User: The target is a glutathione S-transferase from Magnaporthaceae.

Target sequence: MAPFATIYAYPDNPRVKRAQVIAALNGLELHVPGPDEWQFGVANQAPEWKAKFPLGKVPAMETADGLRVTEGGAICAHIAGSGPLADQLLGKTVAERSLVWRWSLFADSELVGSVIPVLIGYVFKLAPANPAAHDAAAAGLQRALVALDAEFKDGKAFLVGDKLSMADVMVGGALFFAAGFMLDEEMAKAAPNVVKYMAGLSTIPEIKNVFGEWKPTAVRIPKE

Starting nanobody, numbered sequentially along the chain: QVQLVESGGGLVQAGGSLRLSCTASGRTGGIVGMAWFRQAPGKEREFLATVLFIDGSIYYMDSVKGRFTISRDKGKNTVYLQMDSLKPEDTAVYYCTAVQGFIPPKQYWGQGTQVTVSS

Folding the sequences together gives this model.
């Protein structure tokens, strides 16, 4: 039986994890080639691969029926719209669809985007430590968390409506990523509603199976 | 395991050029970036240039920007450092590094290649 789609990625790509959650919610099978089948850094630069995906970047999806989709959010949206939970995951009304889009963009721009600049020097150690970049990342992430915390002041369980949507998977995935190194226990104390929200999300089997338990790092990755 | 082998070092006159290469071999799937560092005698190892395989981003230390160029052999785990307008101060052992995986990443280093710039 052919999978619904193949997603090409580098190992442990957090954007692919979000797609895997959405696929599981819709009962869709994804094939994510391992390094023995498809070698990131080599295969995505081959001419025949770039004929399909001209930027040579990952994640990149090819569906069983030949659709090619790049951009992590677009990949997630296509998977969300391809199964029985499409209306729940993408939003049923114009207003709900707008909010799902809003939070999906927020996840990548305000959450993931705040911490990307510190990856090269602090996570990969392929550049010197940059304390100014570290300070900016912490400030940007904290600002985004405070804004997100305010969204949950009424105790709601999900970002859009009363059911899990793609907004929650996109935001949740970004928070799982940031919790590994920048979103520490100290920062989490300023966002108690987000902590409660993530505890609730972590009980959902499809999220738990892919992301595990959400746990802010005890201490933020050191600035120096 | 990933092994890194640098080559292209040697003796060159001030104002001259050298091209270093570094090839990653072994279990190289999942390398997310490669970089060049150098270490002069009695000094700490210093960053020079990086290419990220994730998105193609390139970064340089300010003091070598415009003189040094990092590039990647298309579709391979080989990177080059083109060093132009060399100065005696560039004399050092030049090291290649590669990072594999994302969280937690694992970093590998080559044995180094000597570059000596005579006045």
């Amino acid at each position: 039986m052919a999978p619904f789609a193949t997603i090409y990625a580098y190992p442990d790509n957090p954007r692919v994890k979000r797609a895997q959650v959405i696929a599981a919610l819709n009962g869709l099978e994804l094939h994510v080639p391992g390094p023995d089948e498809w070698q990131f850094g080599v295969a995505n630069q081959a001419p025949e691969w770039k004929a399909k995906f001209p930027l040579g970047k990952v994640p990149a999806m090819e569906t069983a029926d030949g659709l090619r989709v790049t951009e992590g959010g677009a990949i997630c949206a296509h998977i969300a719209g391809s199964g029985p939970l499409a209306d729940q995951l993408l939003g049923k009304t114009v207003a709900e669809r707008s909010l799902v889009w809003r939070w999906s963009l927020f996840a990548d721009s305000e959450l993931v985007g705040s911490v990307i600049p510190v990856l090269i020097g602090y996570v990969f150690k392929l550049a010197p430590a940059n304390p100014a970049a570290h300070d900016a990342a912490a400030a940007g992430l904290q600002r985004a968390l405070v804004a997100l915390d305010a969204e949950f002041k009424d105790g709601k369980a999900f970002l859009v409506g009363d059911k899990l949507s793609m907004a929650d998977v996109m935001v949740g995935g970004a928070l799982f990523f940031a919790a590994g190194f920048m979103l520490d226990e100290e920062m989490a104390k300023a966002a108690p509603n987000v902590v409660k929200y993530m505890a609730g999300l972590s009980t959902i089997p499809e999220i738990k199976n892919v992301f595990g338990e959400w746990k802010p790092t005890a201490v933020r990755i050191p600035k120096e | 395991q990933v092994q890194l082998v640098e080559s292209g070092g040697g003796l060159v006159q001030a104002g001259g050029s050298l091209r270093l290469s570094c090839t990653a071999s072994g279990r190289t799937g999942g390398i997310v970036g490669m970089a060049w560092f150098r270490q002069a005698p009695g000094k700490e190892r210093e960053f020079l240039a990086t290419v990220l395989f994730i998105d193609g981003s390139i970064y340089y230390m300010d003091s070598v920007k415009g003189r040094f160029t990092i590039s990647r052999d298309k579709g391979k785990n080989t990177v080059y450092l083109q060093m132009d307008s060399l100065k005696p101060e560039d004399t050092a052992v030049y090291y290649c590094t590669a990072v594999q995986g994302f969280i937690p990443p694992k970093q590998y280093w080559g044995q180094g290649t000597q570059v000596t710039v005579s006045s």

All structures and binding changes here come from computer prediction, with nothing measured in the lab.

What does Y to M at position 59, in the binder's CDR2, do?

Expert: Predicted affinity rises, and this design becomes the template. Y59 rests against the target's I120, and M59 does the same, while the binder's K74 picks up a contact with the target's Q45. Flexible methionine may settle against I120 more easily than a rigid ring, though the contacts leave the reason open.

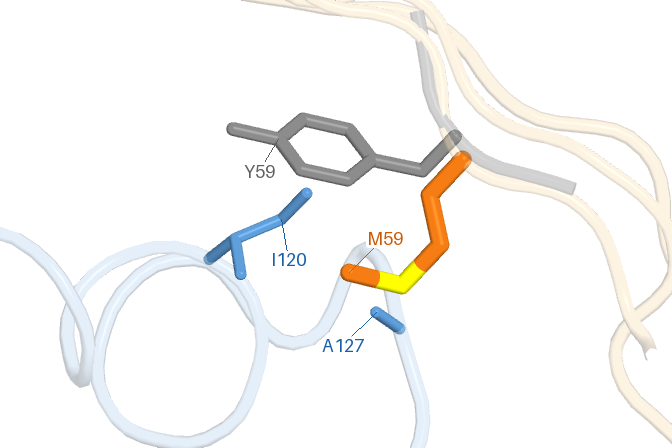
Y to M at position 59 near the target's I120 and A127, with the old side chain gray, the new one orange and target residues blue. These views use one predicted model apiece and draw its polar contacts as dashes; the text counts only contacts that most of the models share.

User: What about V to I at position 32, in CDR1?

Expert: This raises predicted affinity, so I32 joins M59 in the template. V32 touches the target's F124, and the longer isoleucine also reaches Y10, plausibly filling more of the space between these aromatic residues. Elsewhere, the binder's I54 leaves the target's F124, and its K74 moves away from both Q45 and the like-charged K50.

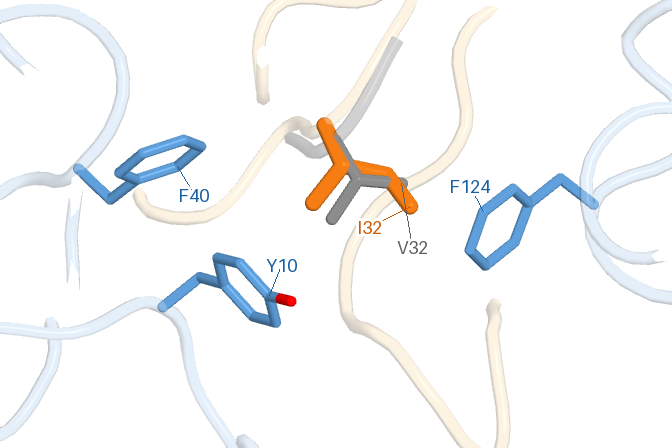
V to I at position 32, with the target's Y10, F40 and F124.

User: And I to R at position 103, in CDR3?

Expert: Predicted affinity falls, and I103 stays. Isoleucine lies against the target's F177 and F181. Arginine gives up both and brings its positive charge close to the target's K17, so lost hydrophobic contact and repulsion probably both contribute.

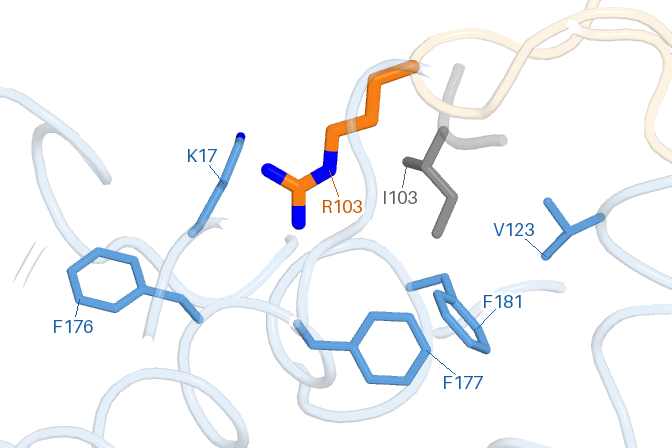
I to R at position 103, with the target's K17, V123, F176, F177 and F181.

User: How does I to R at position 32 fare?

Expert: It lowers predicted affinity, so the template keeps I32. Arginine still meets the target's Y10 and F124, but the binder's I54 loses Y10 and its F102 loses L119, while M59 gains A127. A long, charged side chain may unsettle its neighbors in a spot that suits compact, nonpolar isoleucine.

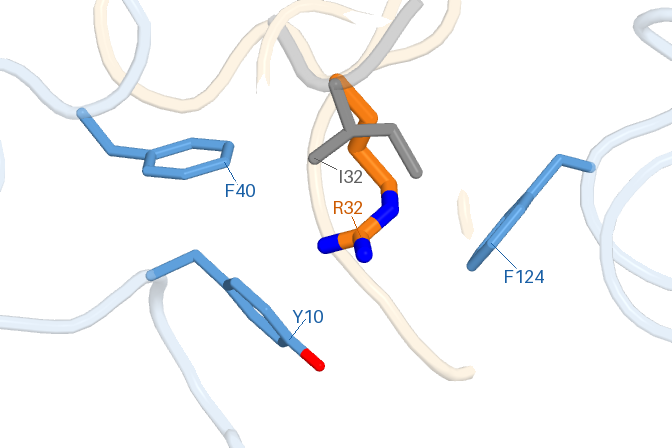
I to R at position 32, beside the target's Y10, F40 and F124.

User: What happens with M to L at position 59?

Expert: Predicted affinity is about the same, and M59 is retained. Methionine sits against the target's I120, whereas leucine only grazes I120 and A127. Since the looser contact costs nothing evident, close packing here seems not to be essential.

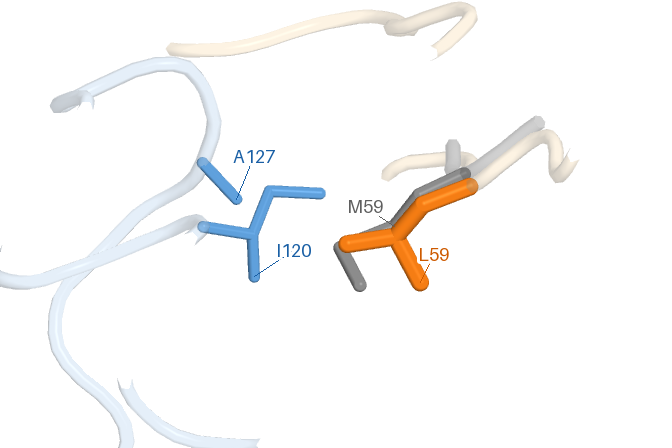
M to L at position 59, with the target's I120 and A127.

User: What does the next trial show, with F to D at position 102 in CDR3?

Expert: Predicted affinity falls sharply, and the mutation is dropped. F102 nestles among the target's Y10, P14, L119, F124 and F177. Aspartate loses all of these and puts a negative charge near the target's D12, and the binder's I54 also parts from Y10. The likely cost is an emptied hydrophobic pocket combined with charge repulsion.

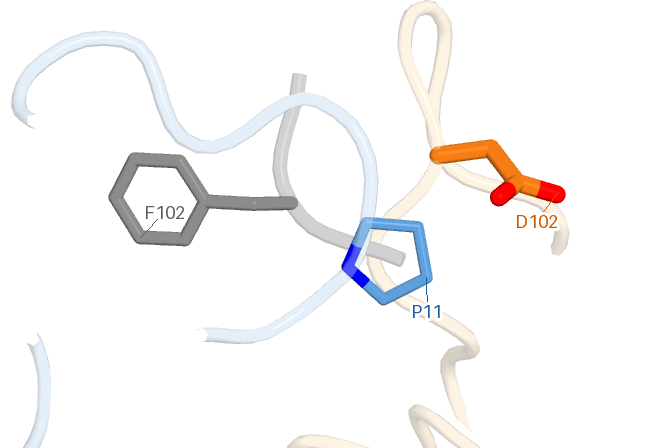
F to D at position 102 near the target's P11, with the old binder laid onto the new pose.

User: And F to Y at that position?

Expert: There is no real change in predicted affinity, so F102 remains. Tyrosine keeps the ring and its contacts with the target's Y10, P14, L119, F124 and F177, and the added hydroxyl appears to be tolerated. Elsewhere, the binder's K74 again approaches the target's like-charged K50.

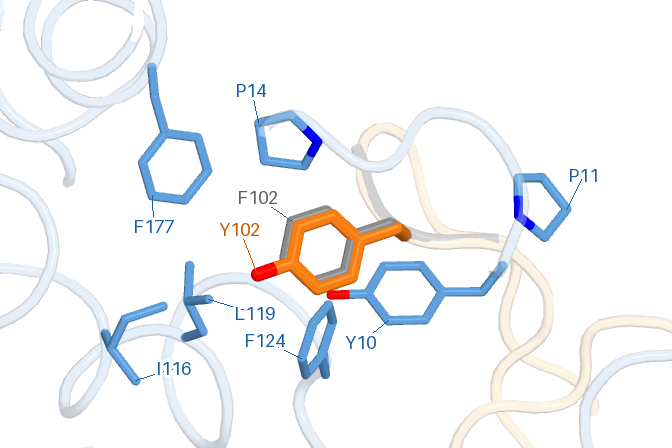
F to Y at position 102, among the target's Y10, P11, P14, I116, L119, F124 and F177.

User: What about G to L at position 33, in CDR1?

Expert: The result is a large fall in predicted affinity, and G33 stays. Glycine just brushes the target's L126. With leucine, the binder cannot be placed reliably on the target, so there are no new contacts to interpret. One possibility is that a side chain has no room here.

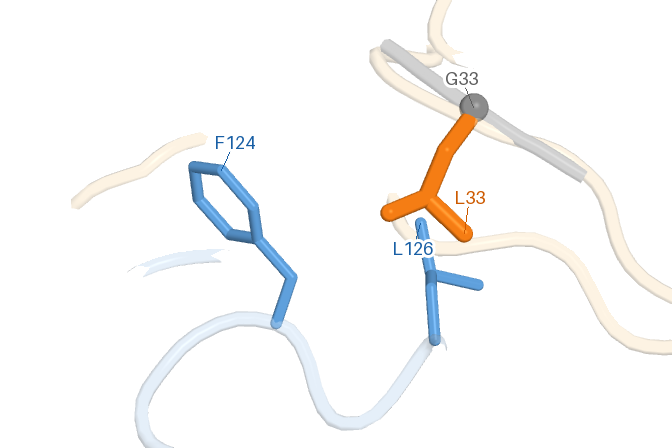
G to L at position 33 near the target's F124 and L126, with the variant laid onto the earlier design's pose.

User: How about A to V at position 35, also in CDR1?

Expert: Predicted affinity falls steeply, so the template keeps A35. Alanine is at the edge of contact with the target's L126, and valine presses against it. The binder's I32 and L52 also gain L126, and M59 gains A127, but F47 loses L126, I54 loses Y10 and V99 loses F124. The extra bulk seems to shift how the target's loop is seated, and the new contacts do not make up for it.

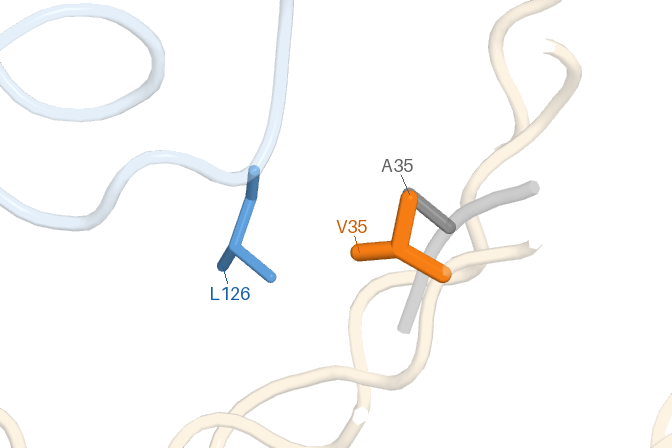
A to V at position 35, with the target's L126.

User: What does R to D at position 27, in CDR1, do?

Expert: It brings predicted affinity down, and R27 is kept. Arginine forms a salt bridge with D36 in a target loop, whereas aspartate makes no lasting contact with the target. Reversing the charge removes that attraction, which probably explains the fall.

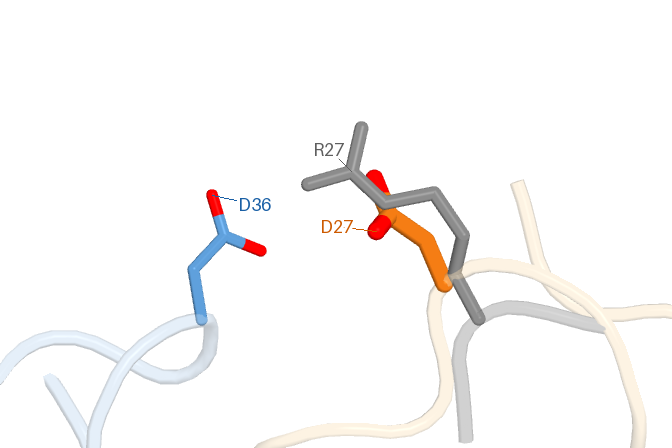
R to D at position 27, with the target's D36.

User: And V to L at position 99, in CDR3?

Expert: Predicted affinity falls a long way, so V99 stays. Valine fits against the target's F124 and L126, while the leucine variant has no dependable modelled position on the target. Both residues are hydrophobic, which suggests that size and shape are what matter here.

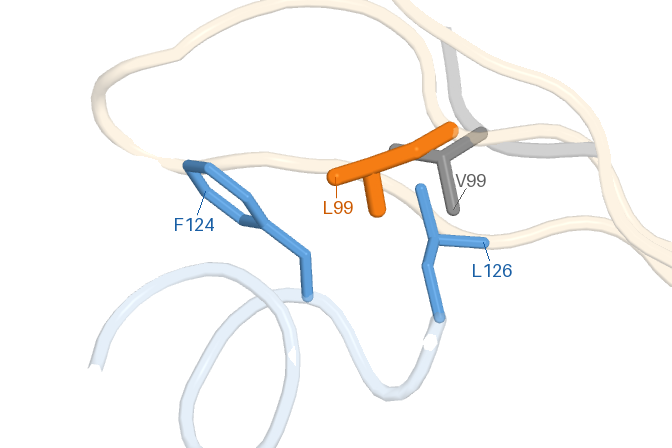
V to L at position 99, with the target's F124 and L126.

User: What happens with G to I at position 33?

Expert: Predicted affinity falls heavily, and the template is unchanged. In place of glycine's light touch on the target's L126, isoleucine leaves the whole binding arrangement uncertain. Branching the side chain differently from leucine does not help.

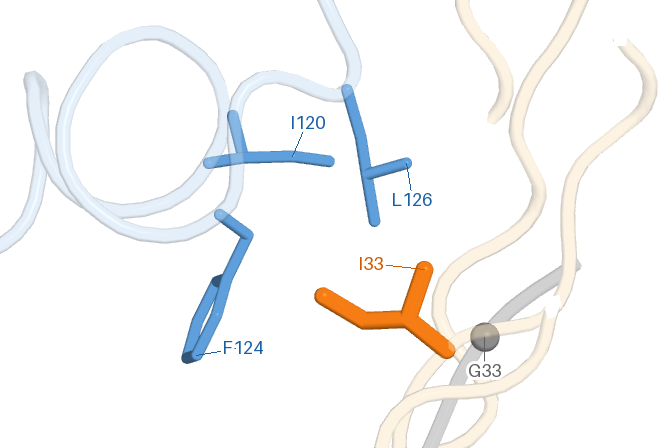
G to I at position 33, with the target's I120, F124 and L126.

User: How does F to W at position 102 compare?

Expert: Predicted affinity falls, so F102 is retained. Tryptophan meets the same target residues, Y10, P14, L119, F124 and F177, so the contacts do not explain the loss. Its larger double ring may fit less comfortably than that of phenylalanine or tyrosine.

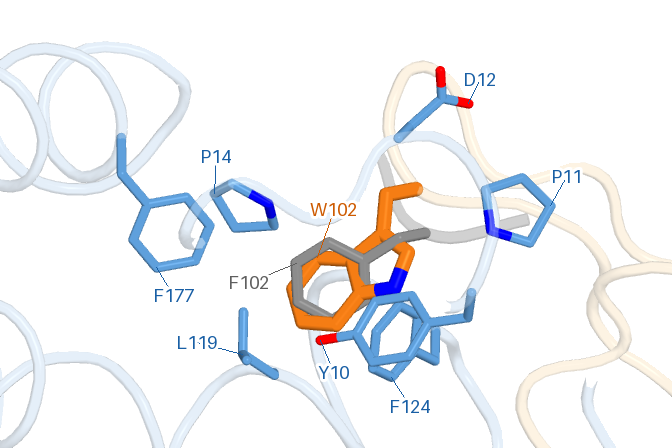
F to W at position 102, among the target's Y10, P11, D12, P14, L119, F124 and F177.

User: What about L to M at position 52, in CDR2?

Expert: Here predicted affinity rises, and M52 enters the template alongside I32 and M59. L52 contacts the target's I120, while methionine keeps I120 and extends to F124 and L126. The binder's M59 also gains A127. A longer, unbranched side chain probably follows this hydrophobic surface more closely.

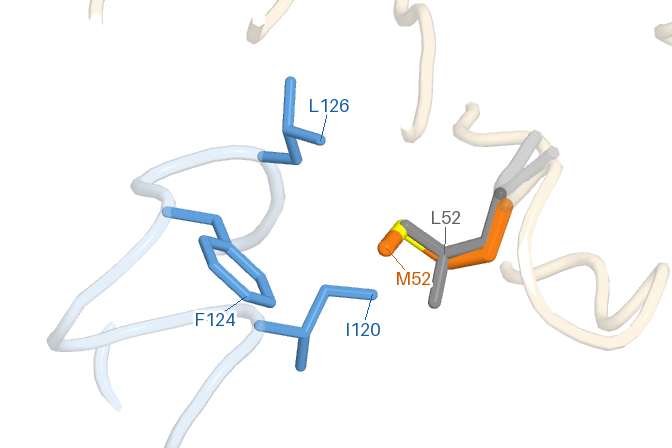
L to M at position 52, with the target's I120, F124 and L126.

User: And G to A at position 33?

Expert: A large fall in predicted affinity follows, and G33 stays. Glycine skims the target's L126, and even an added methyl group leaves the complex without a trustworthy model. Either space is very tight or the backbone needs a shape that glycine adopts most easily.

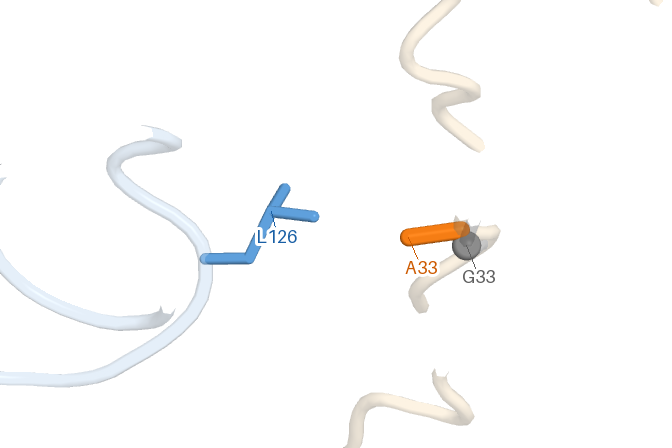
G to A at position 33, with the target's L126.

User: What does G to L at position 33 do now that the template has M52?

Expert: Predicted affinity again falls sharply, and the mutation is not kept. Glycine's faint contact with the target's L126 gives way to a binder whose placement is unresolved. The preference for glycine holds with either leucine or methionine at position 52.

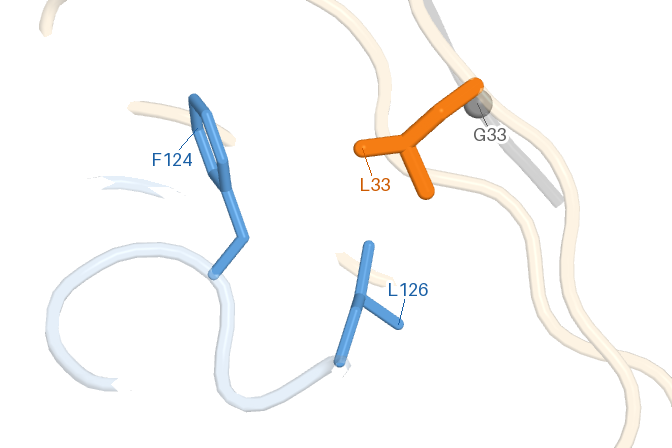
G to L at position 33, with the target's F124 and L126.

User: Which design is best overall?

Expert: It is the one with V to I at position 32, L to M at position 52 and Y to M at position 59. Its predicted affinity is far above that of the start, and its interface is modelled with confidence.

Final sequence: QVQLVESGGGLVQAGGSLRLSCTASGRTGGIIGMAWFRQAPGKEREFLATVMFIDGSIMYMDSVKGRFTISRDKGKNTVYLQMDSLKPEDTAVYYCTAVQGFIPPKQYWGQGTQVTVSS

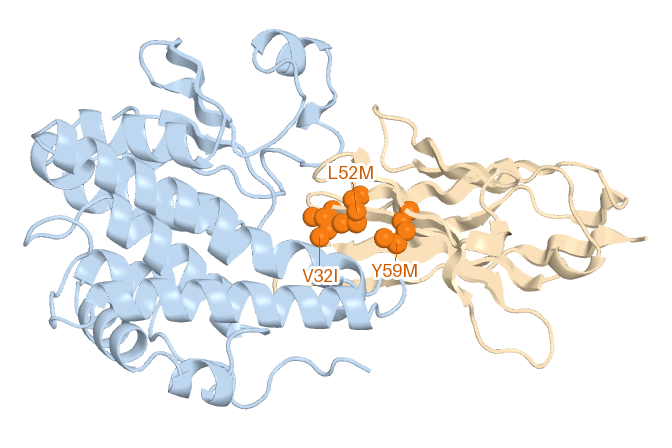
The whole final complex, with the target pale blue, the binder pale orange and the side chains that differ from the start as orange spheres.

User: What does this target want from a binder?

Expert: The predictions favor closely fitted hydrophobic side chains around the target's Y10 and its stretch from L119 to P128. The binder's position 102 needs a single aromatic ring, F or Y, in the pocket by Y10, P14, L119, F124 and F177, with nonpolar I103 beside it. Isoleucine suits position 32, against Y10, F40 and F124, and methionine suits position 52, across I120, F124 and L126. Position 59 does about equally well with methionine or leucine. Near the target's L126, the small G33, A35 and V99 are favored, and a positive residue at position 27 pairs with the target's D36.

The model also has the binder's F47 against L126 to P128, F53 and I54 against F40, and P105 against V123 and F124. Its G30, T50, R72 and Q107 hydrogen-bond to the target's backbone, although no trial tests any of these positions.

The predictions argue against charged residues at binder positions 32, 102 and 103, an acidic residue at 27, tryptophan at 102, and added bulk at 33, 35 or 99.